Nanobody mutations against a Bacteroidales phage tail protein

The target is a phage tail protein from Bacteroidales, possibly just one domain of it.

Target sequence: MAKIICNSIEFAFLSEIRLQVLDNVILKTGYDWKKLNVKEKPVYRSEINQADAGPVAEVSVTAVTDSDPDAILKQFSSFPIVLRMKTDKATFYVGSQEYPVITEISDDKIFDNYSFKCKSSV

The site spans helices, strands and loops, and mixes aromatic, polar and charged side chains. The binder is a 122-residue nanobody with three variable loops, CDR1 to CDR3.

Starting sequence: QVQLQESGGGSVQAGGSLKLSCAASGRTFGRPAYGWFRQAPGQDREFVATISWGGYTLYADSVKGRFTISRDNAKNTGYLQMNSLKPEDTAVYYCAAFVYERRSGYKKTTYWGQGTQVTVSS

Predicted starting complex, target first:
Amino acid sequence: MAKIICNSIEFAFLSEIRLQVLDNVILKTGYDWKKLNVKEKPVYRSEINQADAGPVAEVSVTAVTDSDPDAILKQFSSFPIVLRMKTDKATFYVGSQEYPVITEISDDKIFDNYSFKCKSSV
Amino acid sequence: QVQLQESGGGSVQAGGSLKLSCAASGRTFGRPAYGWFRQAPGQDREFVATISWGGYTLYADSVKGRFTISRDNAKNTGYLQMNSLKPEDTAVYYCAAFVYERRSGYKKTTYWGQGTQVTVSS
């Protein structure tokens, strides 16, 4: 199991992606990454599991923002996304066309608690 | 319970325009997002466009630049302006409303209209 504490988290919908290669995601012209204004550093976790087609990572990302009744992902949580995460040393991406990120949000009226989950090829 | 009524469908020649409307009625749950989906015979229902309560829009590639989704929150109505119509746009168009309850125990509910036929002739 790996754990990475990140400095920032952004998202894009799969339909906004022009190309995803290696460790890079390029958006279509006119679209930008959307930033979550986090109250604390978001946390990436991964655990490798064996599957019939070979090993697959199960990924979980958590983030906390101020509660926003108009947050895009509250209304569009069923649309598949990709995350862009940044640390002091690296930028990396979570999710893909094959393994899109599934978003769940718990709103306690003070904070929005985001839970992002997907699989990844190892 | 939210009820959705589509209007504005019909037949046009290729290159023509239509404007669809989706009027929401019934018990309101705050701040819905609106979406348009379409289904041609023998095909699965496909995403066309969505607009969030705050005005963020998302379009399918096949319609971007030709279709414009909008909303009038005072009238609880979503709109889809369809320009430069092509025969492949022929389908039943469905309005959707995405309702997010902010209360503890959050539930996102999707409401669907009955559909309106759009036919584009060569």

Residues are numbered sequentially along each chain, without an antibody numbering scheme. All structures and binding outcomes here are computed, and none has been measured. Every mutation is in the binder, and each design is compared with the template, the best design so far, which at first is the starting sequence.

Design 1. Y59 in CDR2 only grazes target S15. What does removing its hydroxyl with Y59F do? Result: Predicted affinity is essentially unchanged, and the template stays. F59 grazes the same serine, so the hydroxyl appears to contribute little.

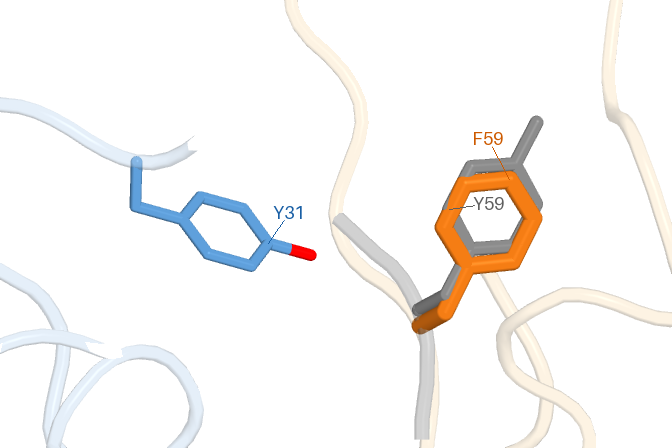
Y59F is shown near target Y31, with the old side chain gray, the new one orange and target residues blue. Only one of the repeated predictions is pictured each time, with dashes for its possible hydrogen bonds; the description keeps to bonds found in a majority of the models.

Design 2. In CDR3, F98 lightly touches target Q75, and Y100 rests against target K74. How does F98Y+Y100W fare? Result: The pair is predicted to impair binding and is dropped. The complex cannot be modelled reliably. An added hydroxyl or a larger ring might crowd the interface, but their effects cannot be separated.

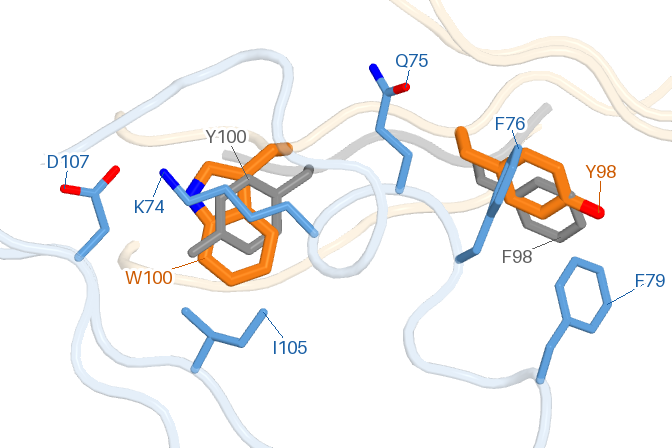
F98Y+Y100W is shown with target K74, Q75, F76, F79, I105 and D107.

Design 3. W53 in CDR2 packs against and hydrogen-bonds to target D70, and has a backbone hydrogen bond with target Q75. R102 in CDR3 hydrogen-bonds to target S67 and forms a salt bridge with target D107, while lying near the like charge of target K74. What follows from W53L+R102K? Result: Predicted affinity is lower, with no dependable binding geometry, so the template stays. Leucine lacks tryptophan's broad ring and side-chain hydrogen-bond donor, a possible cause, though R102K may also contribute.

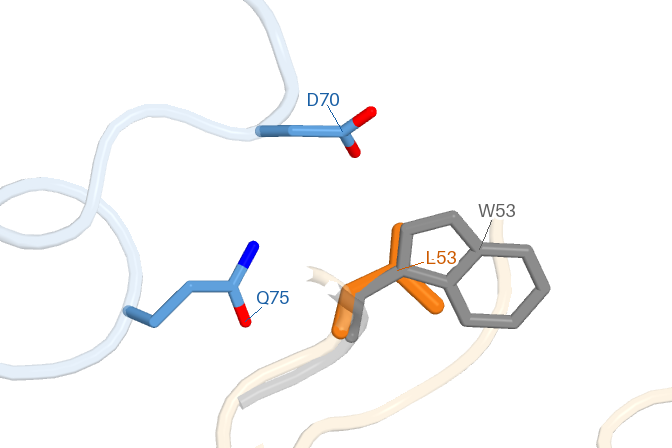
W53L is shown with target D70 and Q75.

Design 4. Binder Y59 grazes target S15, while binder R102 has its links to target S67 and D107 and its position near target K74. What is the effect of Y59R+R102P? Result: Predicted binding is about level, and neither mutation is kept. R59 finds no steady partner, and P102 only brushes target D107. Binder Y106 gains a hydrogen bond to target S77 and packing on target I105, while binder K64 loses its hydrogen bond to target Y31. The arginine at 102 therefore seems dispensable, perhaps because new contacts and relief of charge repulsion offset its loss.

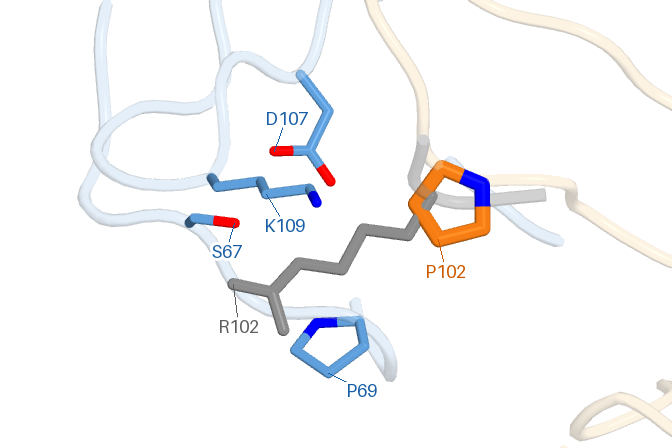
R102P is shown with target S67, P69, D107 and K109.

Design 5. P32 in CDR1 makes marginal contact with target Q75, and Y100 in CDR3 lies against target K74. How does P32Y+Y100F compare? Result: It is predicted to stabilize the complex and becomes the template. Y32 and F100 keep much the same contacts as their predecessors. Binder K108 gains a hydrogen bond to target S77, but binder R31 and A33 lose contacts with target Q75, and binder W53 stops packing on target D70. These shifts do not explain the gain, and neither mutation can be credited alone.

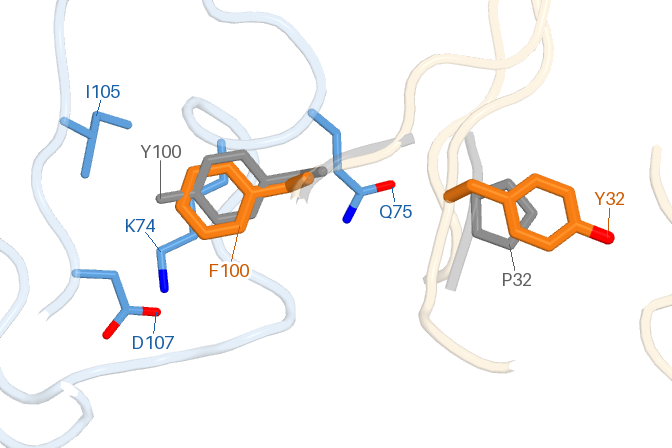
P32Y+Y100F is shown with target K74, Q75, I105 and D107.

Design 6. L58 in CDR2 nestles among target F13, E16, F76 and F79. What happens with L58F? Result: This mutation is predicted to destabilize the complex and is set aside. The binder's placement becomes uncertain. Although the patch is largely aromatic, a rigid ring probably fits it less well than the smaller, branched leucine.

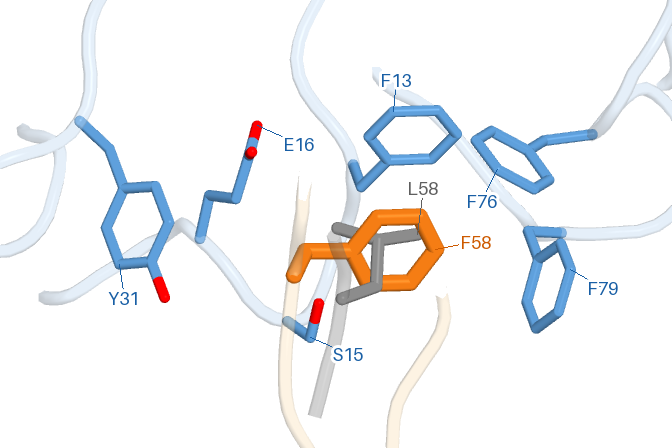
L58F is shown with target F13, S15, E16, Y31, F76 and F79.

Design 7. Binder Y59 still has just a glancing contact with target S15. What does Y59W do? Result: Predicted affinity is higher, and W59 joins the template. It brushes target Y31 as well as S15. The larger ring may cover a little more of the site's edge, which would fit the lack of gain in the phenylalanine and arginine designs, but such light contacts are only a partial explanation.

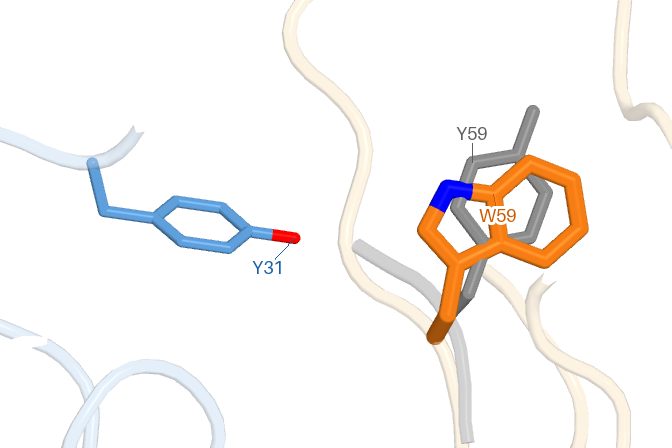
Y59W is shown with target Y31.

Design 8. In CDR2, S52 sits against target F76. Y56 packs on target F13, K34, I72 and F76, and hydrogen-bonds to target E16 and K34. How does S52N+Y56L perform? Result: It is predicted to impair binding severely, yields no trustworthy model of the complex, and is discarded. Leucine can supply neither tyrosine's flat ring nor its hydroxyl, a likely cost. Asparagine may also be too large at 52.

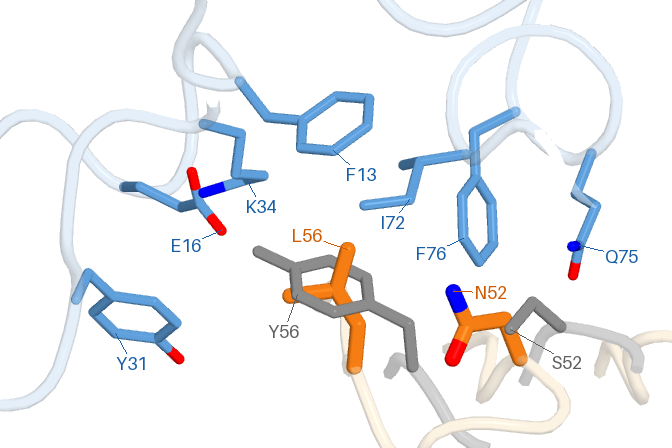
S52N+Y56L is shown with target F13, E16, Y31, K34, I72, Q75 and F76.

Design 9. R31 in CDR1 packs against target D70 and forms a salt bridge with it. F100 in CDR3 lies against target K74 and D107. What comes of R31L+F100I? Result: Predicted affinity is much lower, and the template stays. No clear binding arrangement emerges. Leucine cannot pair with aspartate's charge, and isoleucine offers no aromatic face to the lysine chain, so either loss could matter.

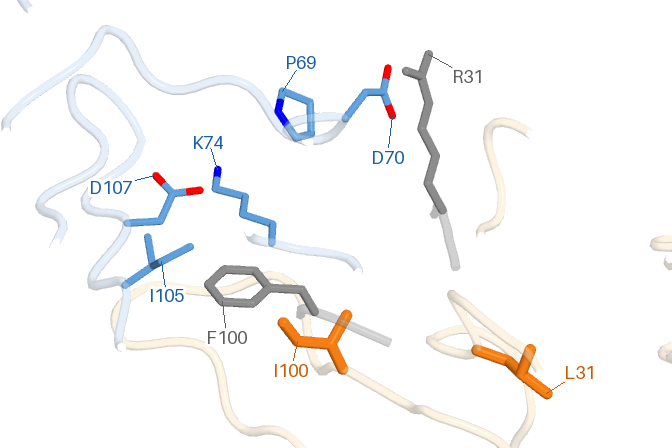
R31L+F100I is shown with target P69, D70, K74, I105 and D107.

Design 10. In CDR3, F98 now packs on target F79, and K108 skims target K74, S77 and S78. What is the effect of F98A+K108N? Result: The pair is predicted to destabilize the complex greatly and is not kept. Its docking is unresolved. Cutting F98 down to a methyl group plausibly leaves a hydrophobic gap, although the shorter, uncharged N108 may share responsibility.

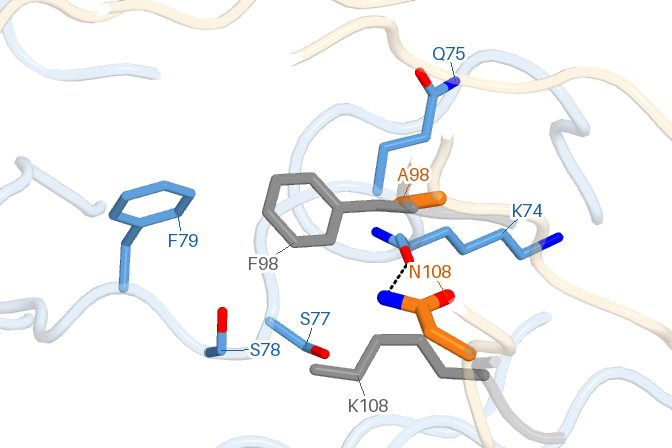
F98A+K108N is shown with target K74, Q75, S77, S78 and F79.

Design 11. Binder L58 contacts target F13, E16, F76 and F79, and binder F100 contacts target K74 and D107. How does L58N+F100W fare? Result: Predicted affinity falls sharply, no reliable structure is obtained, and the template is retained. A polar amide probably suits the phenylalanine patch poorly. Tryptophan at 100 also appears in design 2, another predicted loss, but is never tested alone.

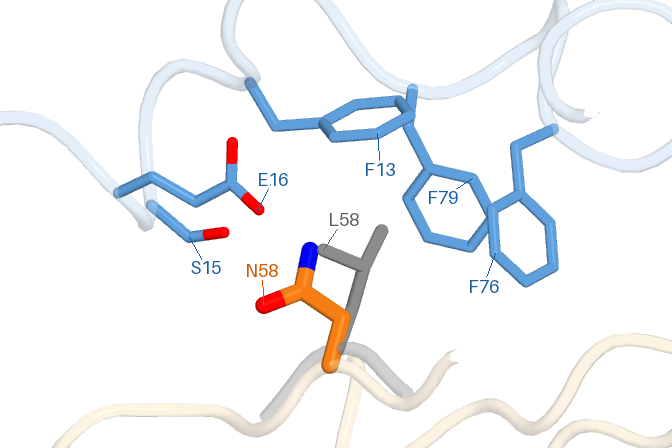
L58N, laid onto the template's pose, is shown with target F13, S15, E16, F76 and F79.

Design 12. In CDR2, I51 is barely within reach of target F76, while L58 sits among target F13, E16, F76 and F79. What does I51T+L58M do? Result: It is predicted to impair binding and is dropped. T51 still grazes target F76, and M58 keeps the phenylalanine contacts but loses target E16. Binder T50 also loses its packing on target F79, and binder K64 its hydrogen bond to target Y31. Together with designs 6 and 11, this suggests that leucine's shape matters as well as its hydrophobicity, though I51T could account for the decline.

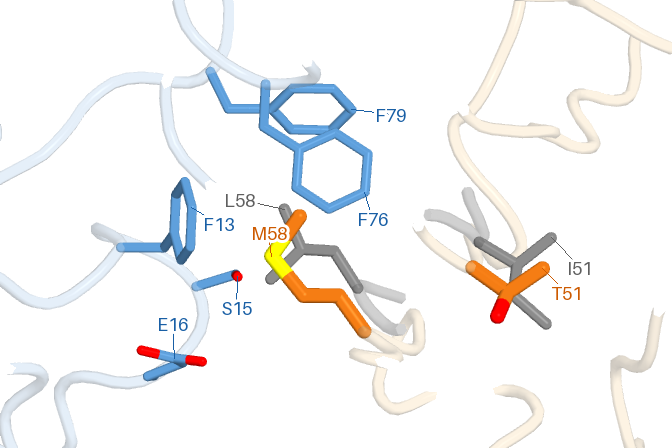
I51T+L58M is shown with target F13, S15, E16, F76 and F79.

Design 13. A33 in CDR1 packs against target Q75 and F76. What happens when A33G removes its methyl group? Result: Predicted affinity holds about steady, and the template stays. G33 has a backbone hydrogen bond with target Q75. Binder F98 gains packing on target F76 as binder L58 loses it, so neighbors may be adjusting to the freed space.

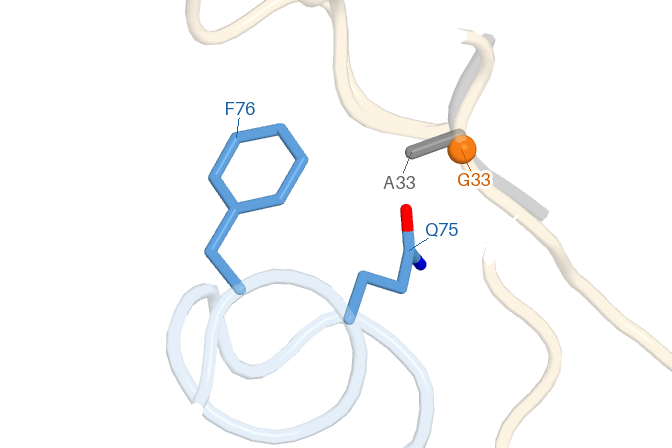
A33G is shown with target Q75 and F76.

Design 14. In CDR3, R103 has no lasting contact with the target, and Y106 rests on target D107. How does R103D+Y106S compare? Result: It is predicted to improve binding greatly and becomes the template. D103 forms a salt bridge with target K109, and binder S106 hydrogen-bonds to the backbone of target D107. Binder R102 also escapes the nearby positive charge of target K74. Better charge matching and a closer-fitting loop are likely reasons, but the gain belongs to the pair.

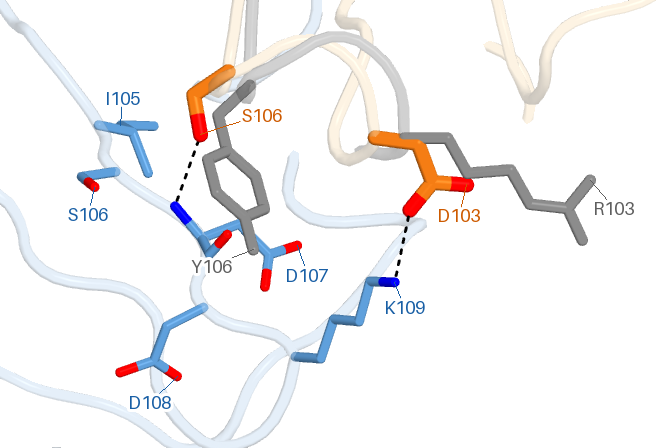
R103D+Y106S is shown with target I105, S106, D107, D108 and K109.

Design 15. Neither Y34 in CDR1 nor G54 in CDR2 touches the target consistently. What follows from Y34M+G54K? Result: Predicted binding is about the same, so neither is carried forward. M34 remains out of contact, while K54 packs on target D70 and forms a salt bridge with it. That bridge may add little because binder R31 already pairs with this aspartate.

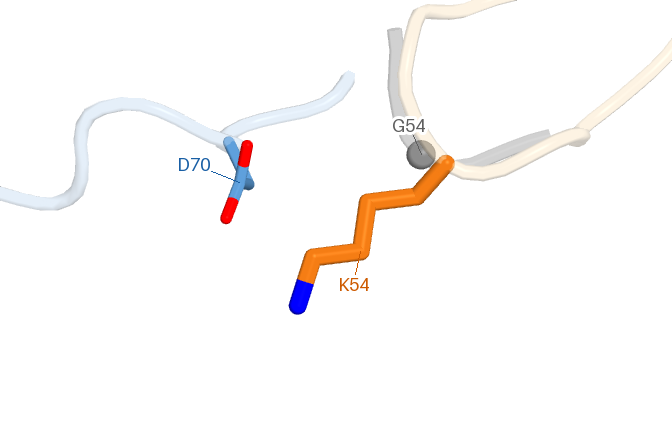
G54K is shown with target D70.

Design 16. In CDR1, A33 packs on target Q75 and F76 and has a backbone hydrogen bond with Q75, whereas Y34 has no steady target partner. What does A33G+Y34M do? Result: Predicted affinity shows no clear change, and the template stays. G33 keeps the hydrogen bond, M34 makes no steady contact, and binder F98 again gains packing on target F76. The backbone at 33 seems to matter more than the methyl group.

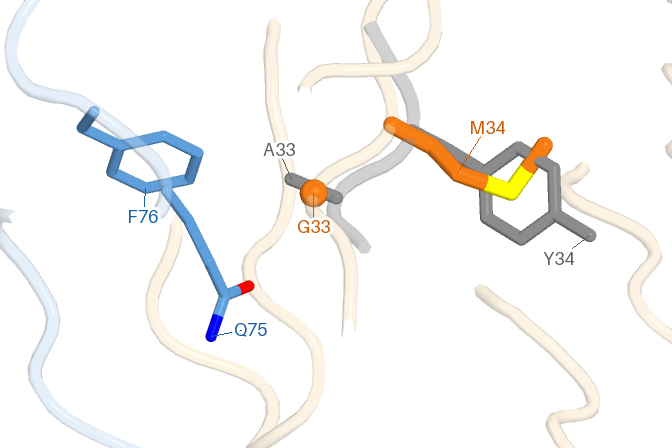
A33G+Y34M is shown with target Q75 and F76.

Design 17. Binder Y56 packs on target F13, K34 and I72 and hydrogen-bonds to target E16 and K34. Binder S106 hydrogen-bonds to the backbone of target D107. How does Y56D+S106Y perform? Result: Predicted affinity is far lower, and the pair is discarded. D56 retains only target I72, while Y106 trades the hydrogen bond for packing on target I105. Binder R102 gains contact with target P69 as binder R31 loses it, and binder A33 and F100 lose packing on target Q75 and I105, respectively. As in design 8, removing Y56 probably costs an anchor, and aspartate may be repelled by target E16. Reversing the earlier Y106S may contribute too.

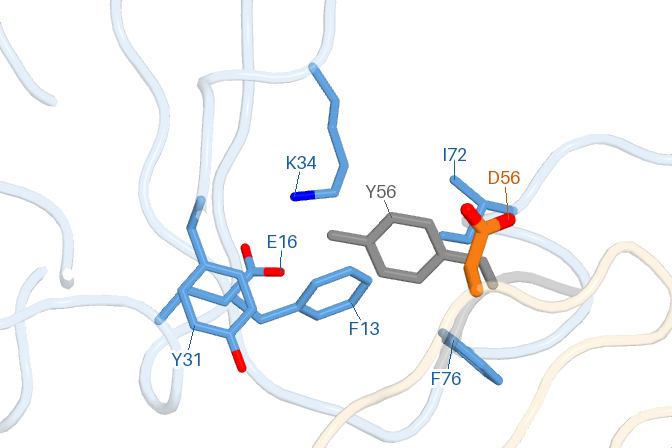
Y56D is shown with target F13, E16, Y31, K34, I72 and F76.

Design 18. I51 in CDR2 only skims target F76. What is the effect of I51K? Result: It is predicted to destabilize the complex and is not kept. K51 skims the same residue, so the contacts offer no explanation. This position usually faces into a nanobody's core, where lysine here, or threonine in design 12, could weaken the support for CDR2.

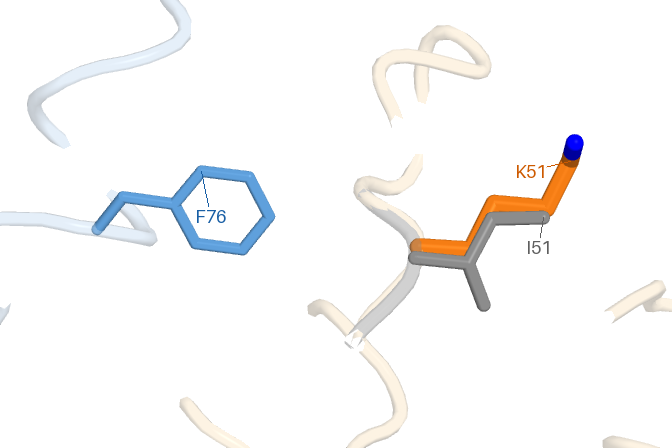
I51K is shown with target F76.

The best overall is design 14, which carries P32Y+Y59W+Y100F+R103D+Y106S. Its predicted affinity is far higher than that of the starting nanobody, and its interface is modelled with confidence.

Final sequence: QVQLQESGGGSVQAGGSLKLSCAASGRTFGRYAYGWFRQAPGQDREFVATISWGGYTLWADSVKGRFTISRDNAKNTGYLQMNSLKPEDTAVYYCAAFVFERDSGSKKTTYWGQGTQVTVSS

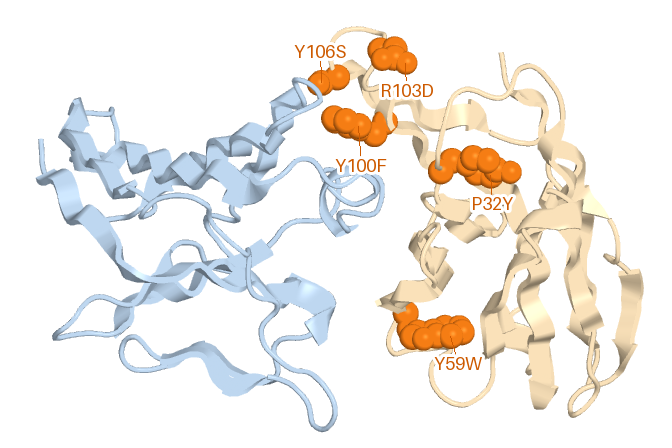
The whole final complex is shown with the target pale blue, the binder pale orange and the side chains that differ from the start as orange spheres.

The predictions favor close hydrophobic packing on target F13, F76 and F79. Binder L58 is the best fit tried there, supported by binder F47, T50, S52 and F98. Binder Y56 appears to anchor the neighboring surface, using its ring for packing and its hydroxyl for hydrogen bonds to target E16 and K34. Tryptophan is preferred at binder position 59, on the edge, and the best design has phenylalanine at 100, against target K74, I105 and D107.

Around this center, the predictions favor complementary charges: binder R31 with target D70, binder D61 with target K28, and binder D103 with target K109. The last comes together with a small polar residue at binder position 106 that reaches the target backbone. Binder A33 and W53 hold target Q75 through backbone hydrogen bonds.

The predictions argue against replacing binder L58 or Y56, or putting a polar or charged residue at 51. They also caution against changing binder R31, W53, F98 or F100, although that evidence, like the evidence for Y56, comes from paired mutations. Binder positions 33 and 34 appear tolerant of the substitutions tried, and an extra salt bridge to target D70 brings no predicted benefit.